# Side-chain substitutions in a minibinder against NdvA

The target was the ABC transporter domain of NdvA, the beta-(1→2)glucan export ATP-binding/permease protein of *Rhodopseudomonas palustris*.

Target sequence: VEFLDVSFSYDGKRPAIEDLSFTALPGQTIALVGATGAGKSTAIALLHRAFDPQSGVVKIDGMDVRGLTMSGLRRNIGVVFQEALLFNRSIAENLRVGKPDATDAELRLAAERAQALDFIDRNDLGFDTNAGERGRMLSGGERQRLSIARALLKDPPILILDEATSALDAVTEAKVNLALDEVMKGRTTFVIAHRLSTIRHATRILVFDNGKVIESGTFDELVAQRGRFAELARA

Starting minibinder sequence: SDMRFLQLFPLFSFMIKKAKSVEELEKVMKEYKEKSRKALEEMEEEIKDFPDEEKDDAYLFAQMMIFLVFKSAKSKLEKLLQ

Predicted complex (target, then binder):
């Protein structure tokens, strides 16, 4: 994945991203950090091609994403967000959005890897349990783990995730963190990072400020520079 | 493609930007949740006979648009609490 001199504005007046350039090699973890509104979510939206850049180019495997069909681009991208989107359908039906031809064994394995079997097996209907109104019958941590299981089933080479959790207790948070670690394995990952472990182990950290990346490097490199990232790390 | 989410995004981004209090922001987000829920129901009916890849594409687009609105709301909330 490559961003080459990318600029973008939602309204054509205030830049949301200015002159963003970086490369992510297969299997690397790119952590996006910085204040809310600094450009992290916009960079993710450009990779997903919810919007096209006003200048510059986004490439996947050397190909400008504007030259791909939307289905061709997005079959290679999985998303895991804090606000998981679920249908008013069974858990099984929600998981099969990621892989429509998944067998019951594949569903169960993905749920196990996502730390979701505990609440699925607690219900008498198991995987046939209705998730309710967009997953309202489930806690935020349970919905997030289902979203992770769905991403595991899709098995995309590129993963976009937001680590923000709505976990209510330490046990639930630990399960979500285990599931997040599992889904990140072996993928090129773009993460809006909140956990120290994710930031510390990232291949590269991009520090966003006012639509620009002001610092980039490994955790140790950025701490040594004593810049904006070092201030964030002390907090 | 689901033009309803494209129409909701600038409207609610504007309303979020204009909110003057946490209470106003909560009211805006309650309305957004209701309108996005209805947009999802309409999208699901529209795409029910589409190929699986086109269904996946529509779903991912909706997820991204909803994510962007929620992140805008979180940014606004942080500013209001300062």
């Amino acid at each position: 994945v490559e961003f080459l001199d990318v600029s973008f504005s939602y309204d054509g007046k205030r830049p949301a991203i200015e002159d963003l350039s970086f490369t992510a090699l297969p299997g690397q973890t790119i952590a996006l950090v910085g204040a809310t509104g600094a450009g992290k979510s916009t960079a993710i939206a450009l990779l997903h091609r919810a919007f096209d850049p006003q200048s510059g180019v986004v490439k996947i495997d050397g190909m400008d994403v504007r030259g791909l069909t939307m289905s061709g681009l997005r079959r290679n991208i999985g998303v895991v967000f804090q606000e998981a989107l679920l249908f008013n359908r069974s858990i099984a039906e929600n998981l099969r959005v990621g892989k429509p031809d998944a067998t019951d064994a594949e569903l169960r394995l993905a749920a196990e890897r996502a730390q979701a079997l505990d609440f699925i097996d607690r219900n008498d209907l198991g995987f046939d349990t209705n998730a309710g109104e967009r997953g309202r019958m489930l806690s935020g941590g349970e919905r997030q783990r289902l979203s992770i299981a769905r991403a595991l089933l899709k098995d995309p080479p590129i993963l976009i995730l937001d680590e923000a959790t709505s976990a209510l207790d330490a046990v639930t948070e630990a399960k979500v963190n285990l599931a997040l670690d599992e889904v990140m394995k072996g993928r090129t990952t773009f993460v809006i990072a909140h956990r120290l472990s994710t930031i510390r182990h990232a291949t590269r950290i991009l520090v966003f400020d006012n639509g620009k990346v002001i610092e980039s490097g490994t955790f140790d490199e950025l701490v040594a520079q004593r810049g904006r990232f070092a201030e964030l790390a002390r907090a | 493609s689901d033009m309803r989410f494209l129409q909701l995004f600038p409207l609610f981004s504007f309303m979020i930007k204009k909110a003057k209090s946490v209470e106003e922001l909560e009211k805006v987000m309650k309305e957004y949740k209701e309108k996005s829920r209805k947009a999802l129901e309409e999208m699901e009916e529209e795409i029910k006979d589409f190929p699986d890849e086109e269904k996946d594409d529509a779903y991912l687009f909706a997820q991204m648009m909803i994510f962007l609105v929620f992140k805008s709301a979180k940014s606004k909330l942080e500013k209001l609490l300062q």

All structures and changes in binding described here were predicted, not measured.

## 1. Glu44Gly + Asp57Met

Where Glu44Gly + Asp57Met was introduced, the binder's predicted affinity fell. In the starting design, Glu44 on the second helix lay against the target's Phe87, and Asp57 on the third formed a salt bridge with the target's Arg74. The variant could not be placed reliably, so its contacts were unknown. Glycine removes the side chain and tends to loosen a helix, while methionine cannot pair with a charge.

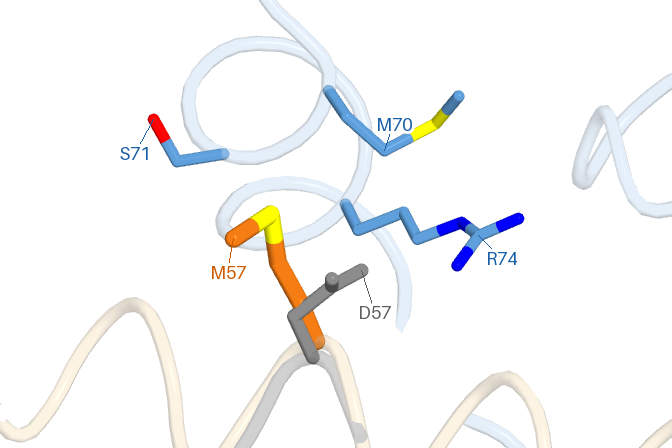
Asp57Met near the target's Met70, Ser71 and Arg74, with the old side chain gray, the new one orange and target residues blue. In every panel, a dashed line is a polar contact in that particular model; the text follows the consensus of the predictions, so the two can differ.

## 2. Glu53Asp + Phe70Leu

The Glu53Asp + Phe70Leu variant was predicted to lose much of the starting design's affinity. On the third helix, Glu53 had touched the target's Ser71 and paired with its Arg75, while Phe70 had rested against the target's Glu83. Both substitutions were conservative, yet no dependable binding geometry emerged. The old contacts did not explain so large a loss.

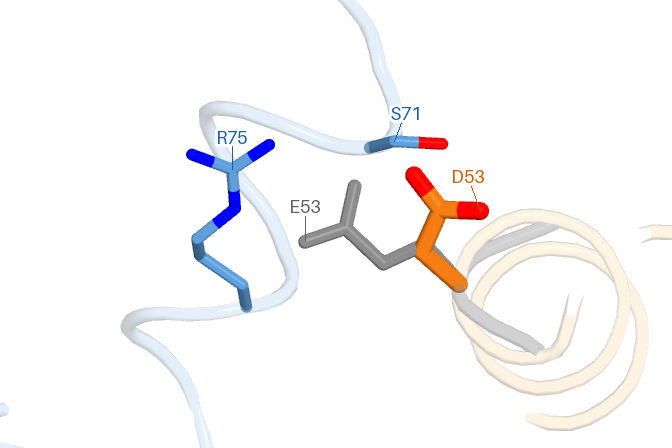
Glu53Asp, overlaid on the earlier design's pose, with the target's Ser71 and Arg75.

## 3. Glu53Tyr + Asp57Tyr

With Glu53Tyr + Asp57Tyr, modelled binding weakened sharply. The original carboxylates, one helical turn apart, had paired with the target's Arg75 and Arg74, respectively. The variant's position was uncertain, but replacing both with bulky neutral rings plausibly left this positive patch without a complement.

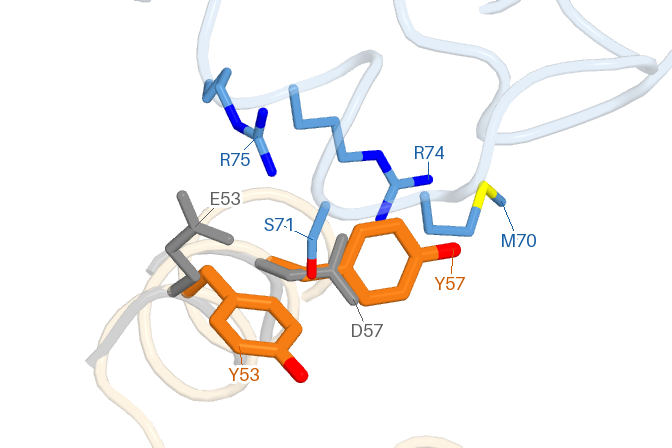
Glu53Tyr + Asp57Tyr, overlaid on the earlier design's pose, with the target's Met70, Ser71, Arg74 and Arg75.

## 4. Tyr59Arg + Glu78Tyr

Where Tyr59Arg + Glu78Tyr was made, computed affinity slipped. The binder's Tyr59 had nestled among the target's Leu85, Phe87, Val97 and Arg150, hydrogen bonding to Arg150 and the Leu85 backbone. Glu78, near the binder's C-terminus, had hydrogen bonded to the target's Thr36. No trustworthy pose was found, although a positive charge seemed ill suited to a largely nonpolar site bordered by arginine.

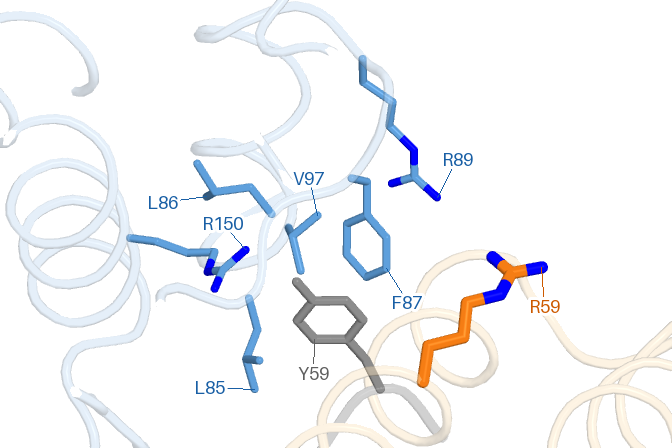
Tyr59Arg among the target's Leu85, Phe87, Val97 and Arg150.

## 5. Asp56Tyr + Lys74Ile

The Asp56Tyr + Lys74Ile variant was expected to lose affinity. On the third helix, Asp56 had formed a salt bridge with the target's Lys154, and Lys74 a hydrogen bond with the target's Gln82. Tyrosine lacks the charge for the former and isoleucine the donor for the latter. With the variant's placement unresolved, either loss might have mattered.

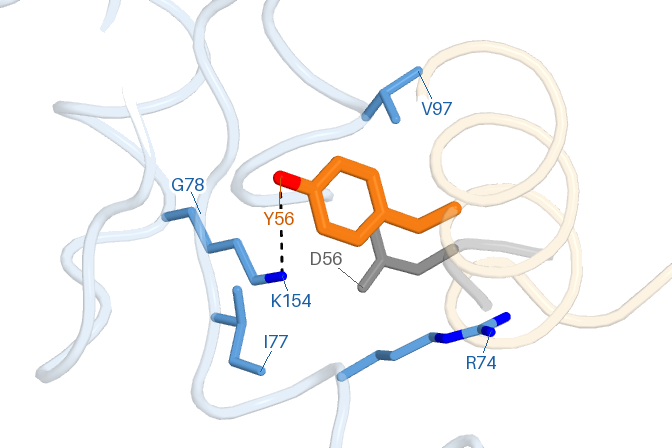
Asp56Tyr near the target's Arg74, Val97 and Lys154.

## 6. Asp57Tyr + Gln63Leu

With Asp57Tyr + Gln63Leu, predicted binding weakened greatly, and the starting design remained the running best. The binder gave up its salt bridge to the target's Arg74 and changed the mid-helix glutamine that had contacted the target's Val79 and Leu85. Leucine might seem to suit those neighbors, but it cannot satisfy nearby polar groups as an amide can. The model was too uncertain to apportion the loss.

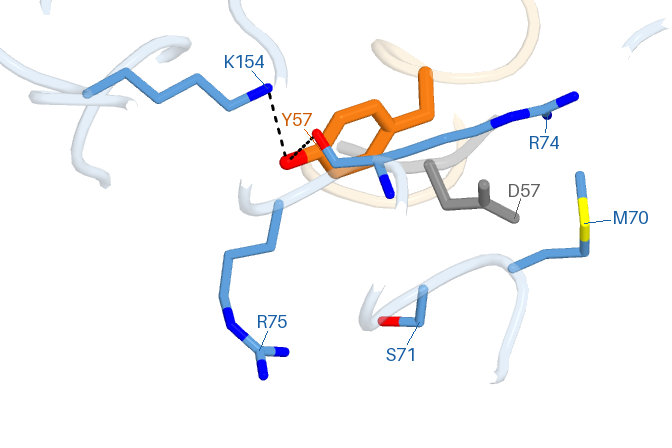
Asp57Tyr near the target's Ser71, Arg74 and Arg75.

## 7. Asp2His + Tyr59Leu

Where Asp2His + Tyr59Leu was introduced, predicted affinity climbed, and the variant became the running best. Binder position 2, in the N-terminal loop, made no lasting target contact in either form. Leu59 gave up the tyrosine's hydrogen bonds and its contact with the target's Val97, but still touched Leu85, Phe87 and Arg150.

The binder's Gln63 now hydrogen bonded to that arginine, while its Phe61 lost contact with the target's Arg74. A compact hydrophobic residue at 59 may have fitted more comfortably, although its effect was not separated from that of Asp2His.

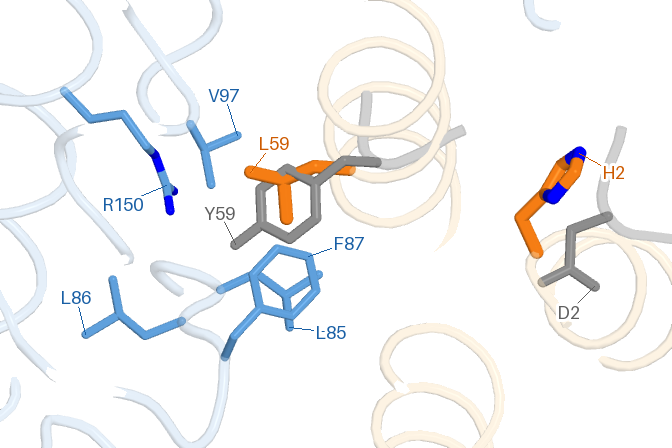
Tyr59Leu, from the Asp2His + Tyr59Leu variant, with the target's Leu85, Phe87, Val97 and Arg150.

## 8. Glu44Arg + Leu68Phe

The Glu44Arg + Leu68Phe variant was predicted to fall far below the running best in affinity. There, the binder's Glu44 engaged the target's Phe87, the Asn88 backbone and, through a salt bridge, Arg89. Its Leu68 fitted against the target's Ser41, Ala45 and Phe51. No reliable complex was obtained, but charge repulsion at 44 and crowding at 68 were both plausible.

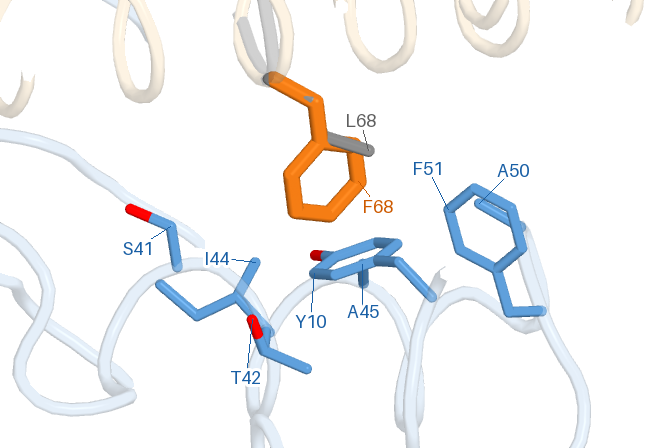
Leu68Phe, overlaid on the earlier design's pose, with the target's Tyr10, Ser41, Ala45 and Phe51.

## 9. Glu53Trp + Leu68Met

With Glu53Trp + Leu68Met, computed binding weakened. The binder's Trp53 touched the target's Ser71 but sacrificed the salt bridge to Arg75. Its Met68 retained the target's Ser41 and Ala45 while exchanging Phe51 for Tyr10, and its Lys71 lost contact with that same serine. Flexible methionine may have filled the site less well than leucine, though the tryptophan could also have been responsible.

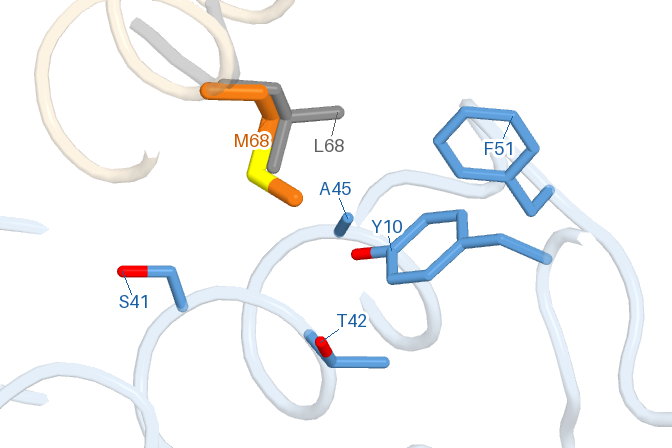
Leu68Met among the target's Tyr10, Ser41, Ala45 and Phe51.

## 10. Leu6His + Leu60Gln

Where Leu6His + Leu60Gln was made, modelled affinity rose, and both substitutions were carried forward. Position 6, on the binder's first helix, had no persistent target contact before or after. On the third helix, Leu60 had simply touched the target's Val79. Gln60 instead lay against the target's His48 and hydrogen bonded to it and to the backbone of Arg74 and Ile77. An amide both donates and accepts hydrogen bonds, so the gain probably came from satisfying polar groups that leucine could not.

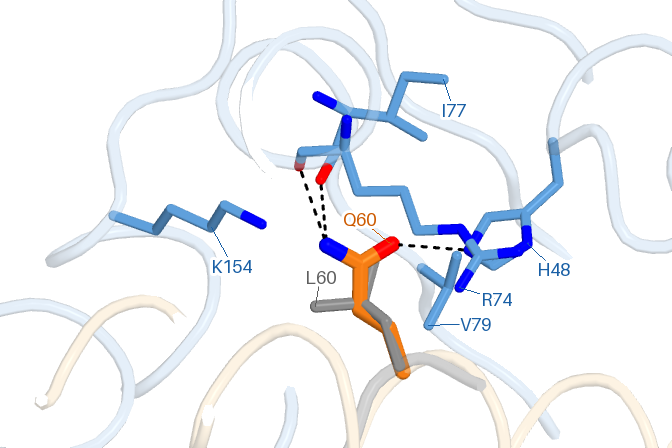
Leu60Gln with the target's His48, Arg74, Ile77 and Val79.

## 11. Asp56Tyr + Phe61Gln

The Asp56Tyr + Phe61Gln variant was computed to lose affinity relative to the new running best. Tyr56 lay against the target's Val97 and Lys154, but the salt bridge to the lysine was gone. Gln61 hydrogen bonded to the target's Arg74, which Phe61 had only grazed, and the binder's Lys33 gained a backbone hydrogen bond with the target's Arg134.

Meanwhile, the binder's Glu44 and Gln60 lost hydrogen bonds to the target backbone at Asn88 and Arg74, and its Leu59 left the target's Arg150. Both Asp56Tyr variants had now fared worse, suggesting that the charge mattered.

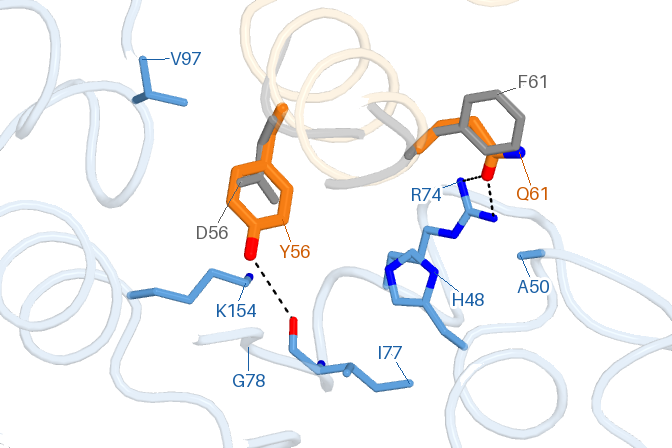
Asp56Tyr + Phe61Gln with the target's His48, Arg74, Val97 and Lys154.

## 12. Glu41Pro + Asp57Leu

With Glu41Pro + Asp57Leu, predicted binding held about steady, and the running best was retained. Position 41, on the binder's second helix, made no consistent target contact. Leu57 traded the salt bridge with the target's Arg74 for close contact with that residue and Ser71. Elsewhere, the binder's Lys17 gained a salt bridge to the target's Asp11, while its Gln60 lost the bond to the Arg74 backbone. The charge at 57 thus appeared replaceable, and its removal alone was unlikely to explain the earlier losses.

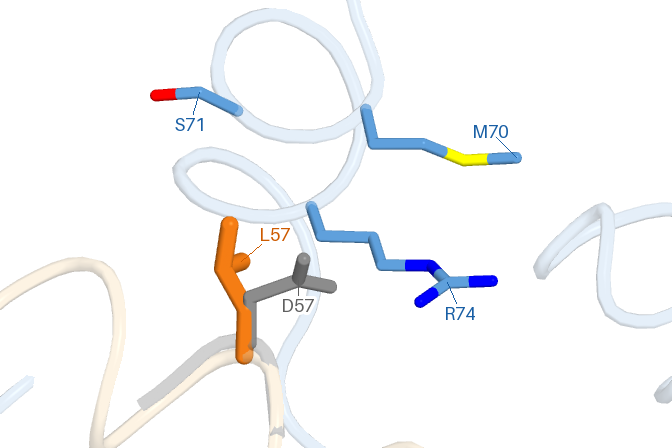
Asp57Leu beside the target's Met70, Ser71 and Arg74.

## 13. Phe9Tyr + Gln60Phe

Where Phe9Tyr + Gln60Phe was introduced, expected affinity dropped. Tyr9, on the first helix, kept the target's Phe51 but lost its Tyr10. Phe60 spread across the target's His48, Met70, Arg74, Ile77 and Val79, yet only a backbone hydrogen bond with His48 remained of the polar network. The binder's Glu53 also lost its salt bridge to the target's Arg75. Broader packing apparently did not repay the lost polar interactions, though Phe9Tyr may have contributed.

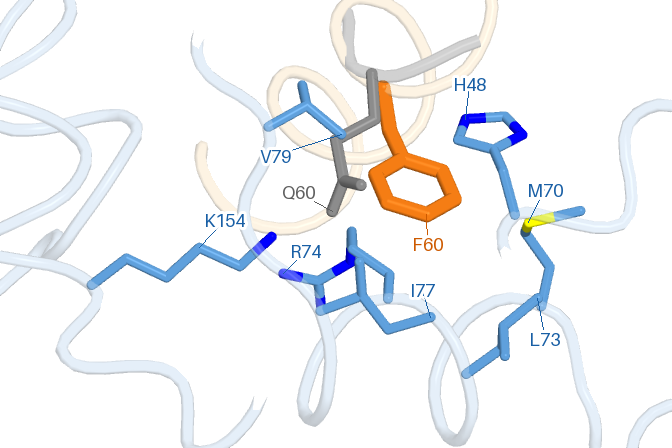
Gln60Phe among the target's His48, Met70, Arg74, Ile77 and Val79.

## 14. Glu53Asp + Asp56Glu

The Glu53Asp + Asp56Glu variant was predicted to keep roughly the affinity of the running best, and was not adopted. The shorter Asp53 merely brushed the target's Ser71 and no longer paired with Arg75. The longer Glu56 preserved the salt bridge to the target's Lys154 and also reached Val97. The binder's Gln60 lost its bond to the target's Arg74 backbone. Either acid seemed acceptable at 56, and the bridge from 53 appeared dispensable.

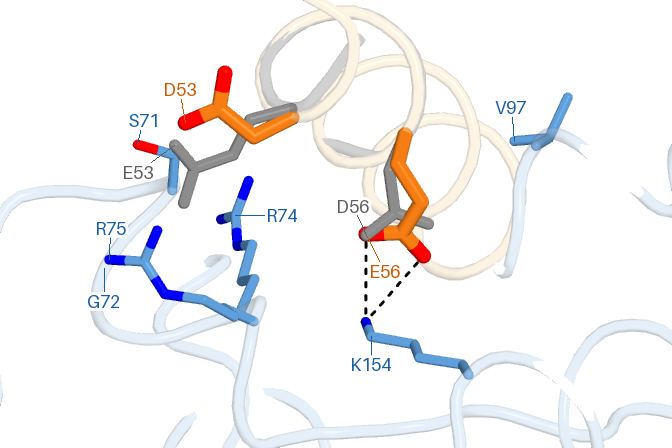
Glu53Asp + Asp56Glu with the target's Ser71, Arg75, Val97 and Lys154.

## 15. Gln63Lys + Glu78Leu

With Gln63Lys + Glu78Leu, modelled binding weakened severely. The binder's Gln63 had sat among the target's Val79, Phe81 and Leu85 and hydrogen bonded to Arg150, while its Glu78 had bonded to the target's Thr36. The variant found no convincing placement. Lysine would bring a positive charge into an enclosed site beside arginine, and leucine could not keep the threonine bond. Together with Gln63Leu, this suggested a need for a neutral polar group at 63.

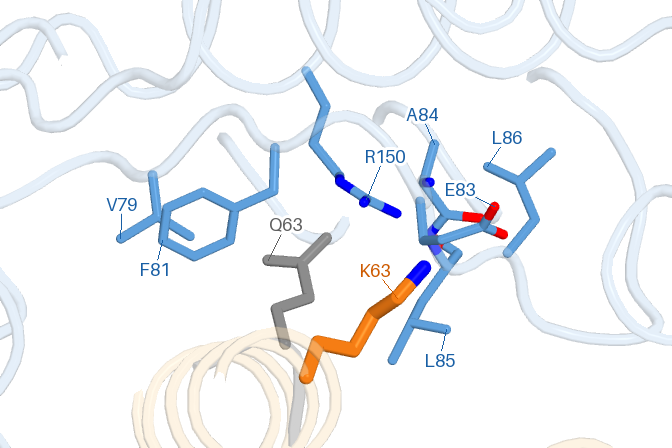
Gln63Lys, overlaid on the earlier design's pose, with the target's Val79, Phe81, Leu85 and Arg150.

## 16. Glu44Asp + Ile66His

Where Glu44Asp + Ile66His was made, predicted affinity increased, and the variant became the running best. Asp44 kept the contact with the target's Phe87 and the salt bridge to Arg89, but not the bond to the Asn88 backbone. His66, on the third helix, retained isoleucine's contact with the target's Leu85 and added Glu83.

The binder's Phe5 and Arg37 newly reached the target's Leu85 and Glu133, respectively, and its Gln63 switched its hydrogen bond from the target's Arg150 to the Glu83 backbone. The binder's Leu59 and Phe67 lost the target's Leu85 and Ile192. A polar ring plausibly suited a site between a leucine and a glutamate, but neither substitution was tested alone.

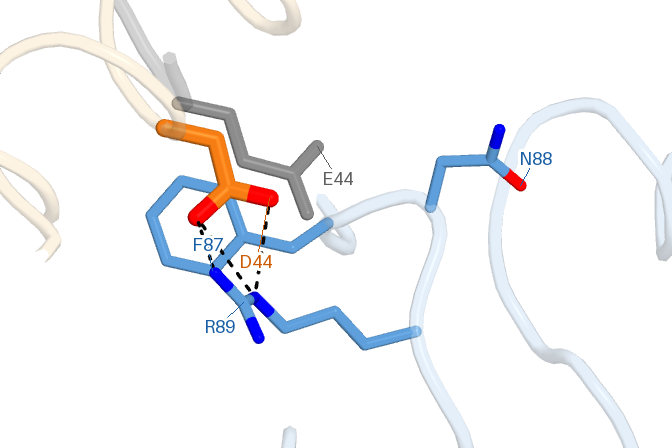
Glu44Asp with the target's Phe87, Asn88 and Arg89.

## 17. Glu53Asp + Lys55Gln

The Glu53Asp + Lys55Gln variant was expected to roughly match the running best in affinity, and did not replace it. Asp53 again fell short of the target's Arg75. On the same helix, Gln55 hydrogen bonded to the target's Arg89, whereas lysine had made no lasting contact. The binder's Asp44 gained a bond to the target's Asn88 backbone, and its Leu59 lost the target's Val97. These gains and losses may have cancelled.

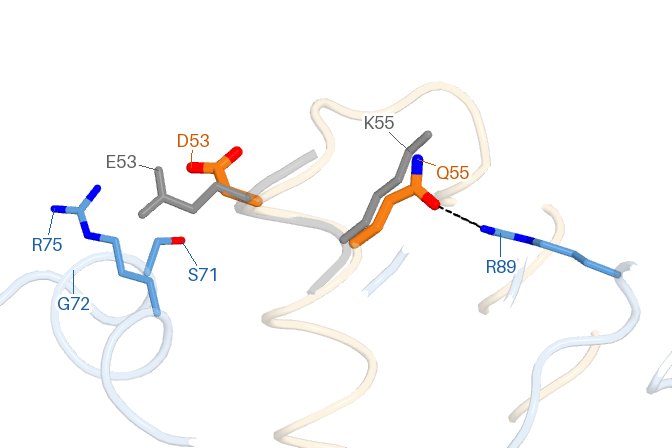
Glu53Asp + Lys55Gln with the target's Ser71, Arg75 and Arg89.

## 18. Tyr32His + Phe70Leu

With Tyr32His + Phe70Leu, computed binding was essentially unchanged, and the running best stood. Position 32, on the binder's second helix, had no stable target contact in either form. Leu70 rested against the target's Glu83 as phenylalanine had, suggesting that a ring was unnecessary. Glu53Asp and Phe70Leu had now each been tolerated in later backgrounds, leaving their joint loss in variant 2 unexplained.

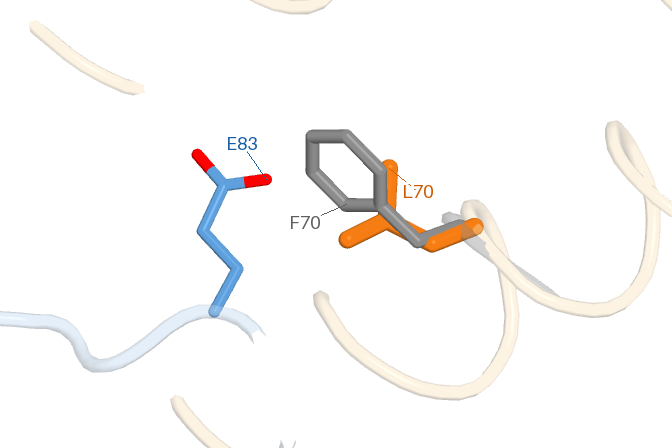
Phe70Leu beside the target's Glu83.

## The resulting design and the target's preferences

The overall best was variant 16, which carried Asp2His + Leu6His + Glu44Asp + Tyr59Leu + Leu60Gln + Ile66His. It was predicted to bind far better than the starting design, through a confidently modelled interface.

Final sequence: SHMRFHQLFPLFSFMIKKAKSVEELEKVMKEYKEKSRKALEEMDEEIKDFPDEEKDDALQFAQMMHFLVFKSAKSKLEKLLQ

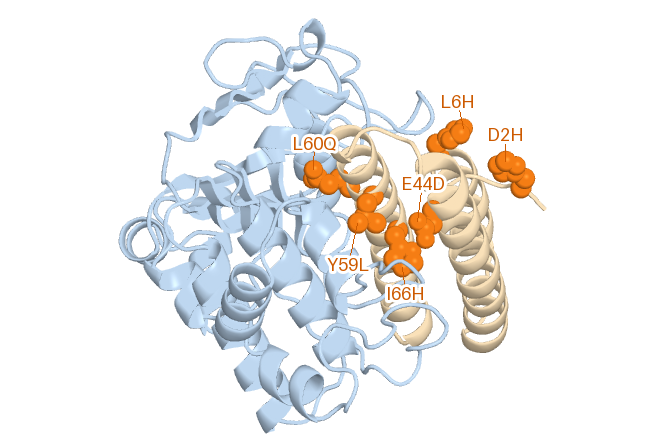
The final complex, with the target pale blue, the binder pale orange and side chains that differ from the start as orange spheres.

The binder's third helix carried most of the interface. The predictions favored a compact hydrophobic residue at 59, against the target's Phe87, Val97 and Arg150, and histidine at 66, beside the target's Glu83 and Leu85. They favored glutamines at 60 and 63, the first bonding to the target's His48 and the backbone of Arg74 and Ile77, the second to the backbone of Glu83 and Leu85. The binder's Met64 and Phe67, never varied, joined Leu68 in covering the target surface around Ser41, Ala45, Phe51 and Phe81.

Around this core, the predictions favored acids at binder positions 44 and 56, opposite the target's Arg89 and Lys154, and retention of Glu78 near the target's Thr36. Aspartate at 53 and leucine at 57 or 70 could be tolerated.

Disfavored variants carried positive charge at 44, 59 or 63, glycine at 44, aromatic rings at 53, 56, 57 or 60, leucine at 63, or replacements for Leu68 or Glu78. Because every substitution came with a partner, these preferences remained inferences, but overall the predictions favored close packing with polar groups satisfied over added bulk.